# Mutations in a minibinder against an HxlR family transcriptional regulator

The target is an HxlR family transcriptional regulator from Gammaproteobacteria.

Target sequence: MSVFSEPAEVKKNVLATRLRNGETFDATCPSRRLLSHLTSRWGTLTLITLLDGTHRFGELKRKMGGINERMLIKTLKELESTSLVHRKVYPVLPPHTEYALTAQGREAAAHIERLTDWISNHIDGT

Starting minibinder: SEAGLTPEQRALLDSFRAGMRFLADNPGKTPDDFEDAQPDEESREIAMIAKAAMFVDLWLRGNQ

Backbone model:
Amino acid sequence: MSVFSEPAEVKKNVLATRLRNGETFDATCPSRRLLSHLTSRWGTLTLITLLDGTHRFGELKRKMGGINERMLIKTLKELESTSLVHRKVYPVLPPHTEYALTAQGREAAAHIERLTDWISNHIDGT
Amino acid sequence: SEAGLTPEQRALLDSFRAGMRFLADNPGKTPDDFEDAQPDEESREIAMIAKAAMFVDLWLRGNQ
Repeated sequence: MSVFSEPAEVKKNVLATRLRNGETFDATCPSRRLLSHLTSRWGTLTLITLLDGTHRFGELKRKMGGINERMLIKTLKELESTSLVHRKVYPVLPPHTEYALTAQGREAAAHIERLTDWISNHIDGT
Repeated sequence: SEAGLTPEQRALLDSFRAGMRFLADNPGKTPDDFEDAQPDEESREIAMIAKAAMFVDLWLRGNQ
């Protein structure tokens, strides 16, 4: 049993269920801040892009089309601060930096991908 | 099908559909604008989740 689970069983994290149970998020709630980063335009896209593997800064910027350098730096800093993304500096010449999902980040990104797939299936299924 | 959907799942799908319609009706607006346009906090919270799916959907289609 972990600190993050109910003692008797592992509960699925269904956001809609939490909202129904009166577990609304306010601006100061740590879960709201984390969710805000996960669902932001650039936070969401960064996480999804990194599911494909480790990327250098320039590779991310190129794949994410339309993001400027300052915004990508901000996004990566936010995702790093929530332990979803890991930055690694390689001691080579010239030095370079790579970004990858942490285990928690991979899990979060997979949930977002599953959510999008689920929505698409229900929209197309009509 | 919609037959097995919980009220929460239905609300999420409705929000996504409304969000995509909002974008079609408002060229130049974004999913962030859709979230901000919601009339109350409960609707905004649902739209926040739907927004993530909207960004991914648009990105996959190359329409950003």

All structures and binding effects described here are computed, and none has been measured.

(1) The first candidate carries the binder mutations p.Glu45Arg/p.Trp59Phe. In the starting design, Glu45 lies against target Leu19 and Thr24 and hydrogen-bonds to the backbone of Phe25, while Trp59 rests on target Leu45. Predicted binding is improved, and this candidate becomes the current lead. Arg45 has no lasting partner, whereas Phe59 touches target Leu45 and Met64. Binder Glu8 also loses its salt bridge to target Arg20, so the contacts do not readily explain the gain.

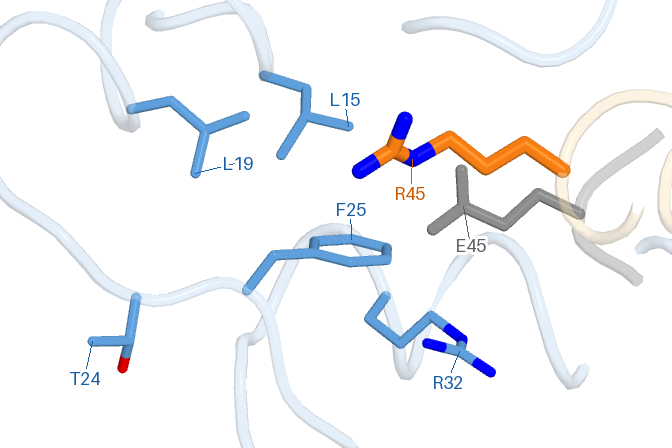
The p.Glu45Arg site, with the old side chain in gray, the new one in orange, and target residues including Leu19, Thr24 and Phe25 in blue. In every panel, a dashed line is a polar contact in that particular model; only those that persist from model to model count as bonds in the text.

(2) In the binder's third helix, p.Met48Leu/p.Ala53Tyr replaces a methionine lying on target Leu35 and Thr39 and an alanine grazing Leu115, Thr116 and Ile119. The candidate scores far below the current lead. No reliable binding arrangement emerges; tyrosine may be too bulky here, or branched leucine may fit less well than flexible methionine.

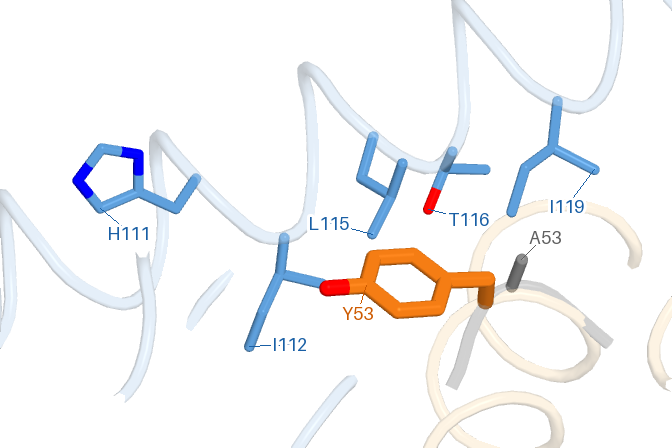
Mutation p.Ala53Tyr near target Ile112, Leu115, Thr116 and Ile119.

(3) The pair p.Gln9Phe/p.Glu41Pro alters Gln9, which meets target Trp118 from the first helix, and Glu41, which brushes target Arg32. Predicted binding is greatly reduced. The complex cannot be modelled with confidence, and although proline could disturb the third helix, either mutation may be responsible.

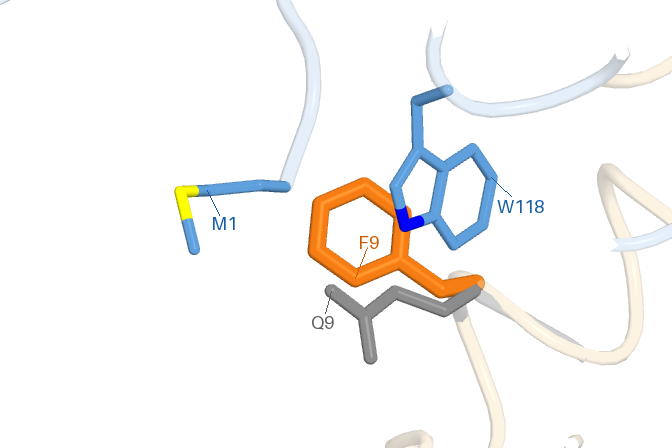
Mutation p.Gln9Phe, overlaid on the current lead's pose, with target Met1 and Trp118.

(4) With p.Gln9Phe/p.Arg17Asn, the same change beside target Trp118 accompanies replacement of an arginine that contacts target Ile123. Predicted affinity is much lower, and the binder's placement is uncertain. Phe9 is shared with the previous candidate, which casts suspicion on it, but it is never tested alone.

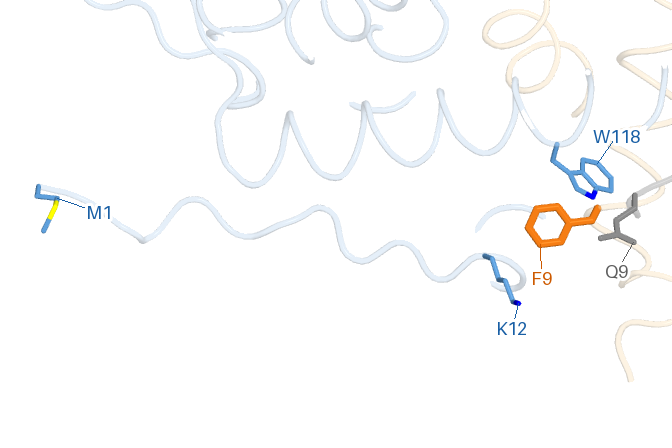
Mutation p.Gln9Phe with target Met1, Lys12 and Trp118.

(5) Next, p.Lys51His/p.Ala53Gln changes the lysine on target Thr39 and the alanine near target Leu115, Thr116 and Ile119. The pair is predicted to diminish binding sharply, leaving no dependable contacts to inspect. A polar amide may suit this largely hydrophobic patch poorly, and histidine lacks the reach of lysine.

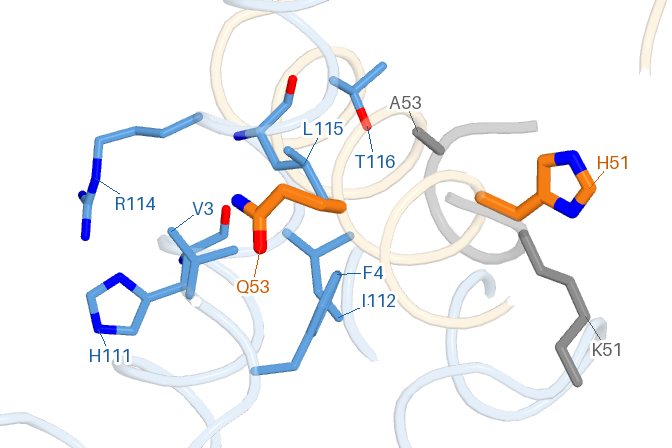
Mutations p.Lys51His/p.Ala53Gln, overlaid on the current lead's pose, with target Phe4, Ile112, Leu115 and Thr116.

(6) Candidate p.Met48Asp/p.Ile49Leu exchanges the methionine against target Leu35 and Thr39 and the isoleucine against target Phe4. The modelled interaction gets far weaker. No trustworthy complex results, plausibly because a short, charged aspartate cannot replace methionine's nonpolar contact.

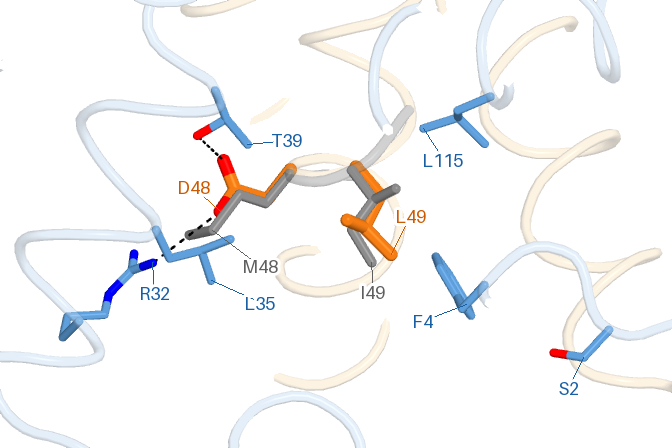
Mutations p.Met48Asp/p.Ile49Leu with target Phe4, Arg32, Leu35 and Thr39.

(7) In p.Met48Glu/p.Phe55Ser, that methionine changes together with a phenylalanine lying along target Ser40 and Arg41. This candidate scores far below the current lead and has no well-defined bound position. Both mutations remove hydrophobic surface, a likely cost that cannot be apportioned between them.

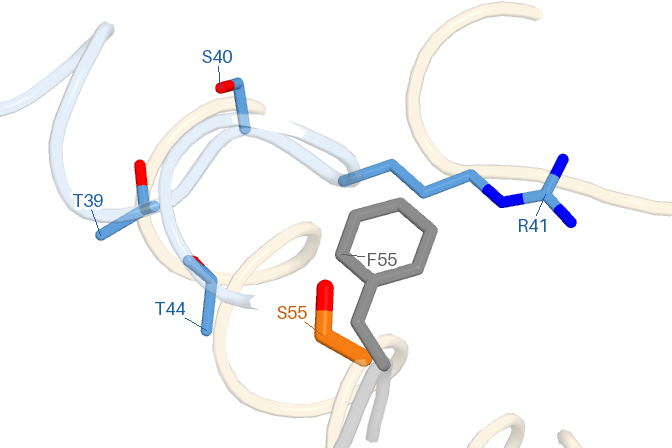
Mutation p.Phe55Ser, overlaid on the current lead's pose, with target Thr39, Ser40, Arg41 and Thr44.

(8) The mutations p.Glu41Arg/p.Phe55Tyr reverse a charge at the edge of target Arg32 and add a hydroxyl to the ring beside target Ser40 and Arg41. Predicted binding is essentially unchanged, so the first candidate remains the current lead. Binder Arg41 makes no persistent contact, while Tyr55 lies against target Arg41, suggesting that either aromatic ring serves.

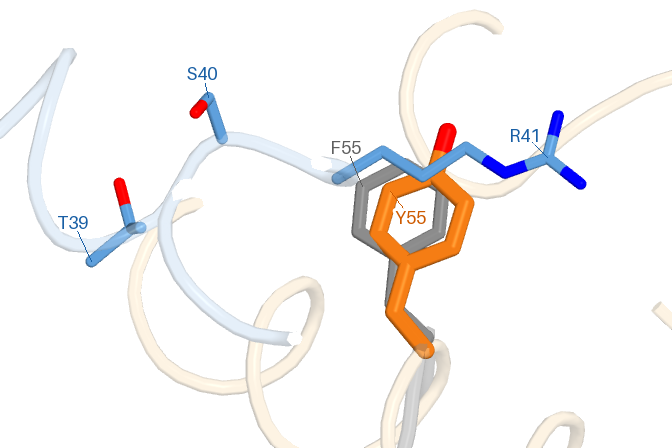
Mutation p.Phe55Tyr beside target Thr39, Ser40 and Arg41.

(9) Neither residue replaced in p.Asp57Tyr/p.Asn63Arg, one in the third helix and one in the terminal loop, consistently touches the target. Predicted affinity is higher, and both mutations are carried forward. The binder shifts, with Tyr57 resting on target Ser120 and hydrogen-bonding to Asp124, while Arg63 remains free. Exchanging an acid for a hydrogen-bond donor near a target aspartate probably helps, although that change is not isolated.

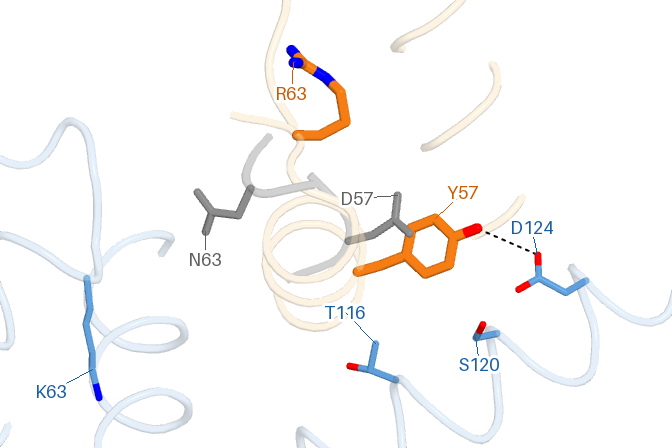
Mutations p.Asp57Tyr/p.Asn63Arg with target Lys63, Thr116, Ser120 and Asp124.

(10) Candidate p.Glu2Gln/p.Arg17Val alters a loop glutamate that skims target His122 and the arginine against target Ile123. Predicted binding is reduced, and the pair is set aside. Gln2 has no stable contact and Val17 only just reaches Ile123. Valine's shorter reach and lower helix propensity could both contribute.

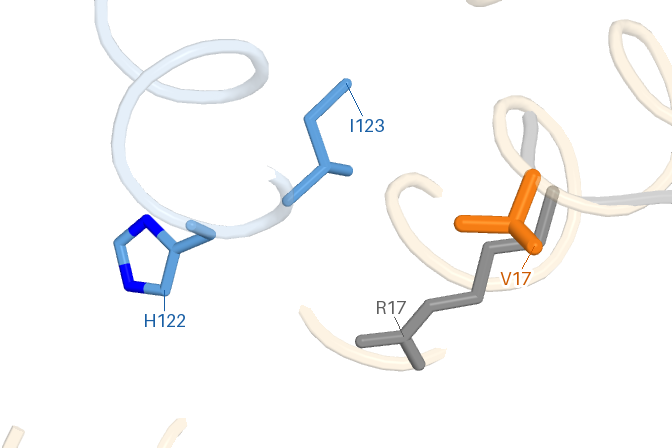
Mutation p.Arg17Val near target His122 and Ile123.

(11) The pair p.Leu5Gln/p.Lys51Phe replaces the loop leucine on target Trp118 and the lysine on target Thr39. The modelled interaction gets much weaker, with no convincing placement of the binder. Glutamine may cover the tryptophan poorly, or a rigid ring may not fit where lysine does.

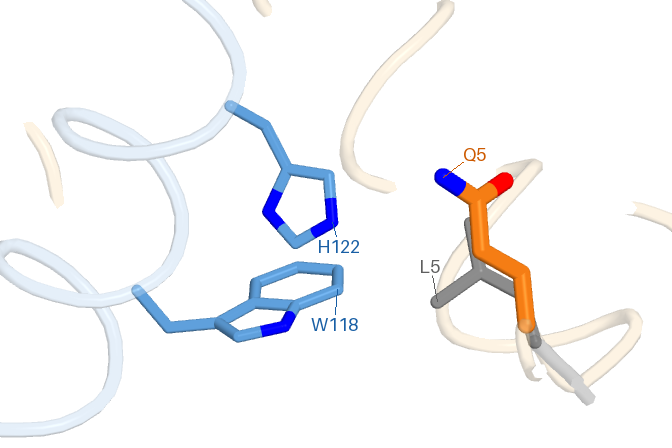
Mutation p.Leu5Gln, overlaid on the current lead's pose, with target Trp118 and His122.

(12) Two aromatic residues change in p.Phe55Tyr/p.Phe59Trp: Phe55 contacts target Ser40 and Arg41, and Phe59 contacts target Leu45 and Met64. The candidate scores above the current lead and replaces it. Tyr55 retains target Arg41 and Trp59 retains Leu45, so no new partner explains the gain. Since Tyr55 is part of a neutral pair in candidate 8, the larger indole may be responsible, in which case candidate 1 may gain despite losing it.

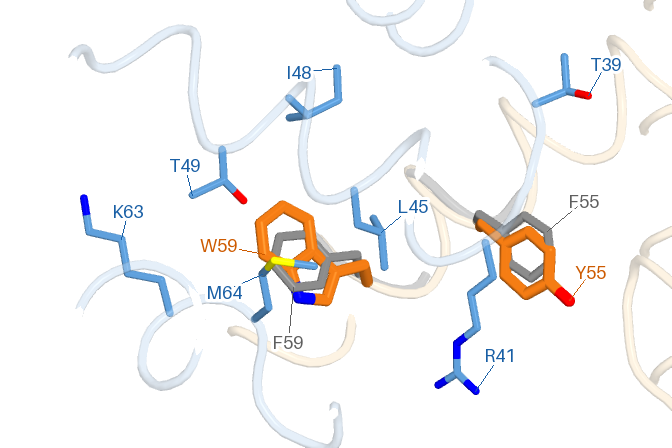
Mutations p.Phe55Tyr/p.Phe59Trp with target Arg41, Leu45, Ile48 and Met64.

(13) In p.Phe16Gln/p.Tyr57Glu, the outgoing phenylalanine sits against target Ile119 and Ile123, and the tyrosine against target Ser120. Predicted affinity is far lower, and no reliable complex is obtained. Loss of hydrophobic cover for the isoleucines and the return of an acid near target Asp124 are both plausible causes.

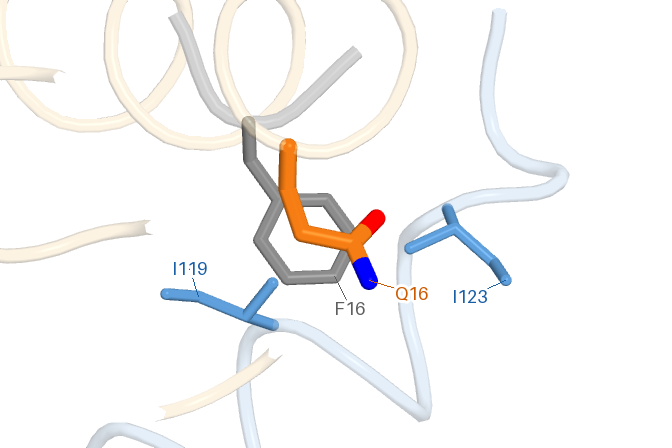
Mutation p.Phe16Gln beside target Ile119 and Ile123.

(14) Candidate p.Lys51Arg/p.Trp59Lys changes the binder's partners for target Thr39 and Leu45, respectively. It is predicted to diminish binding greatly and is not kept. Arg51 hydrogen-bonds to target Thr39 and the backbones of Ser36 and Thr39, while Lys59 touches target Leu45 and bonds to the backbone of Met64. However, binder Met48 loses target Thr39, and binder Arg44 approaches the like-charged target Arg32. These changes and the missing indole may outweigh the added hydrogen bonds.

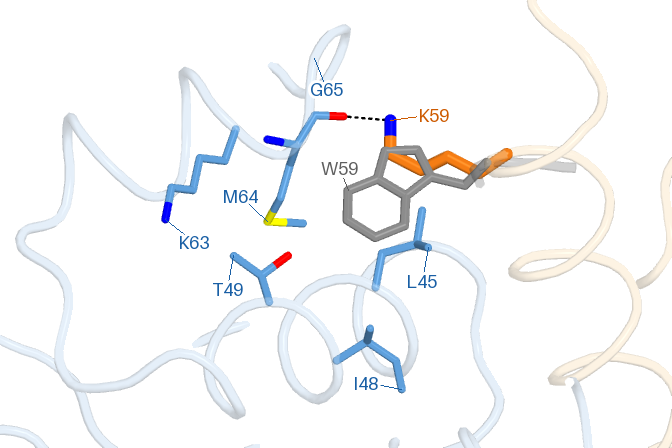
Mutation p.Trp59Lys with target Leu45, Ile48, Lys63 and Met64.

(15) The mutations p.Ala53Leu/p.Leu60Arg replace an alanine in marginal contact with target Thr116 and Ile119 and a leucine with no regular partner. They are predicted to boost binding greatly, and both enter the current lead. Leu53 reaches target Leu115, which binder Leu12 largely gives up, and Arg60 lies on target Thr116 while forming salt bridges with Glu113 and Asp117. Binder Lys51 now hydrogen-bonds to the backbone of target Thr39, and binder Ala52 gains target Thr44. Better hydrophobic filling and complementary charge may both contribute.

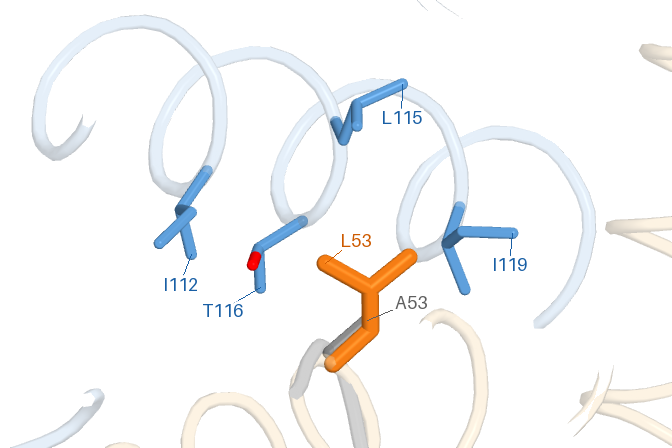
Mutation p.Ala53Leu among target Ile112, Leu115, Thr116 and Ile119.

(16) In the first helix, p.Glu8Asp/p.Leu12Tyr shortens a glutamate that again forms a salt bridge with target Arg20 and enlarges a leucine grazing target Leu115 and Trp118. The candidate scores about level with the current lead, which is retained. Asp8 loses the bridge, Tyr12 only brushes target Leu19 and Leu115, and neighboring contacts rearrange. The bridge may be dispensable, or the rearrangement may compensate.

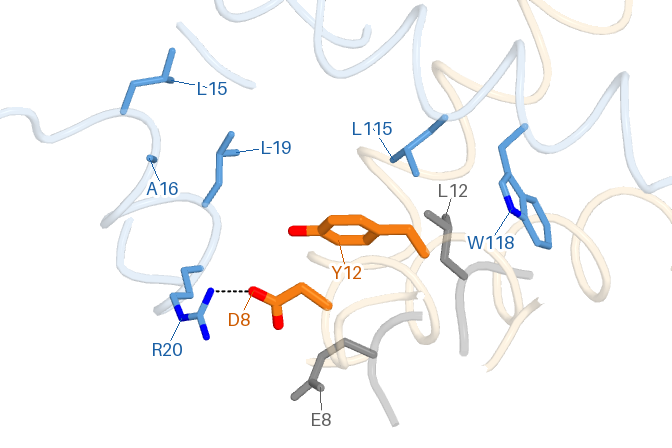
Mutations p.Glu8Asp/p.Leu12Tyr with target Leu19, Arg20, Leu115 and Trp118.

(17) Candidate p.Asp32Glu/p.Ser43Leu alters a second-helix aspartate lightly touching target Arg41 and a serine without sustained target contact. Predicted binding is effectively unchanged, and neither mutation is kept. Glu32 remains marginal and Leu43 finds no partner, as might be expected of peripheral positions.

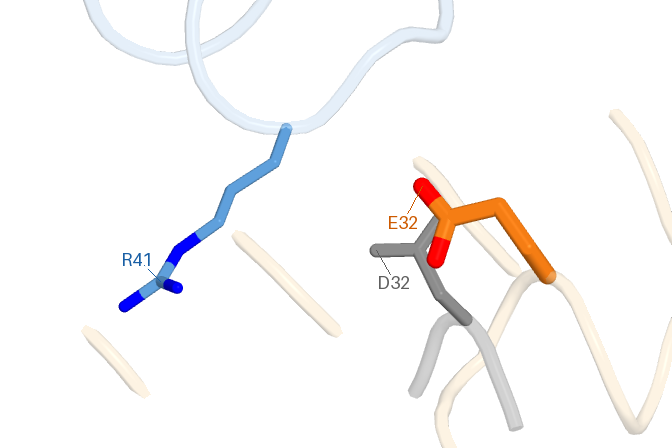
Mutation p.Asp32Glu beside target Arg41.

The best design overall is candidate 15, whose predicted affinity is far higher than that of the starting minibinder. It carries p.Glu45Arg/p.Ala53Leu/p.Phe55Tyr/p.Asp57Tyr/p.Leu60Arg/p.Asn63Arg.

Final sequence: SEAGLTPEQRALLDSFRAGMRFLADNPGKTPDDFEDAQPDEESRRIAMIAKALMYVYLWRRGRQ

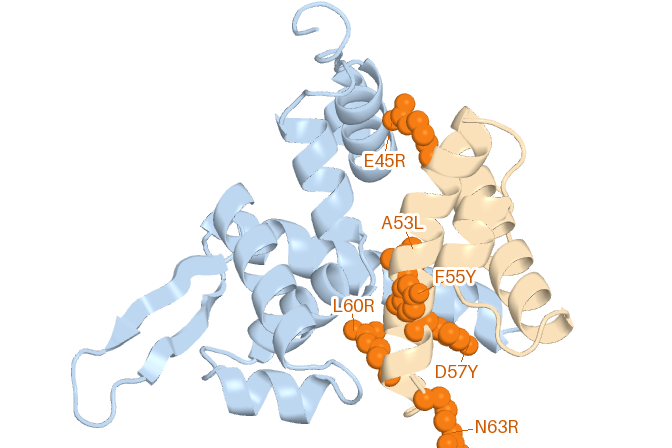
The whole final complex, with the target in pale blue, the binder in pale orange, and side chains that differ from the start as orange spheres.

The predictions favor a binder whose third helix combines hydrophobic contact with charge complementarity. The nonpolar side chains are Met48 against target Leu35 and Thr39, a small Ala52 against Thr39 and Thr44, Leu53 against Leu115, and Val56 against Ile48 and Thr116. Around these, the preferred binder residues are Lys51 beside target Thr39, an aromatic ring at 55 along target Arg41, and Trp59 on target Leu45. The target's acidic residues are best met by cations and hydrogen-bond donors: binder Arg60 for Glu113 and Asp117, and binder Tyr57 and Arg61 for Asp124. Nearer the binder's amino terminus, Leu5, Gln9, Leu13, Phe16 and the long Arg17 cover target Trp118, Ile119, His122 and Ile123.

The predictions disfavor acids at binder positions 48 and 57, tyrosine or glutamine at 53, phenylalanine at 9, shorter residues at 17, replacement of Met48 or Lys51, and nonaromatic polar residues at 5, 16, 55 and 59. Because every candidate changes two positions, each of these preferences is an inference from paired mutations.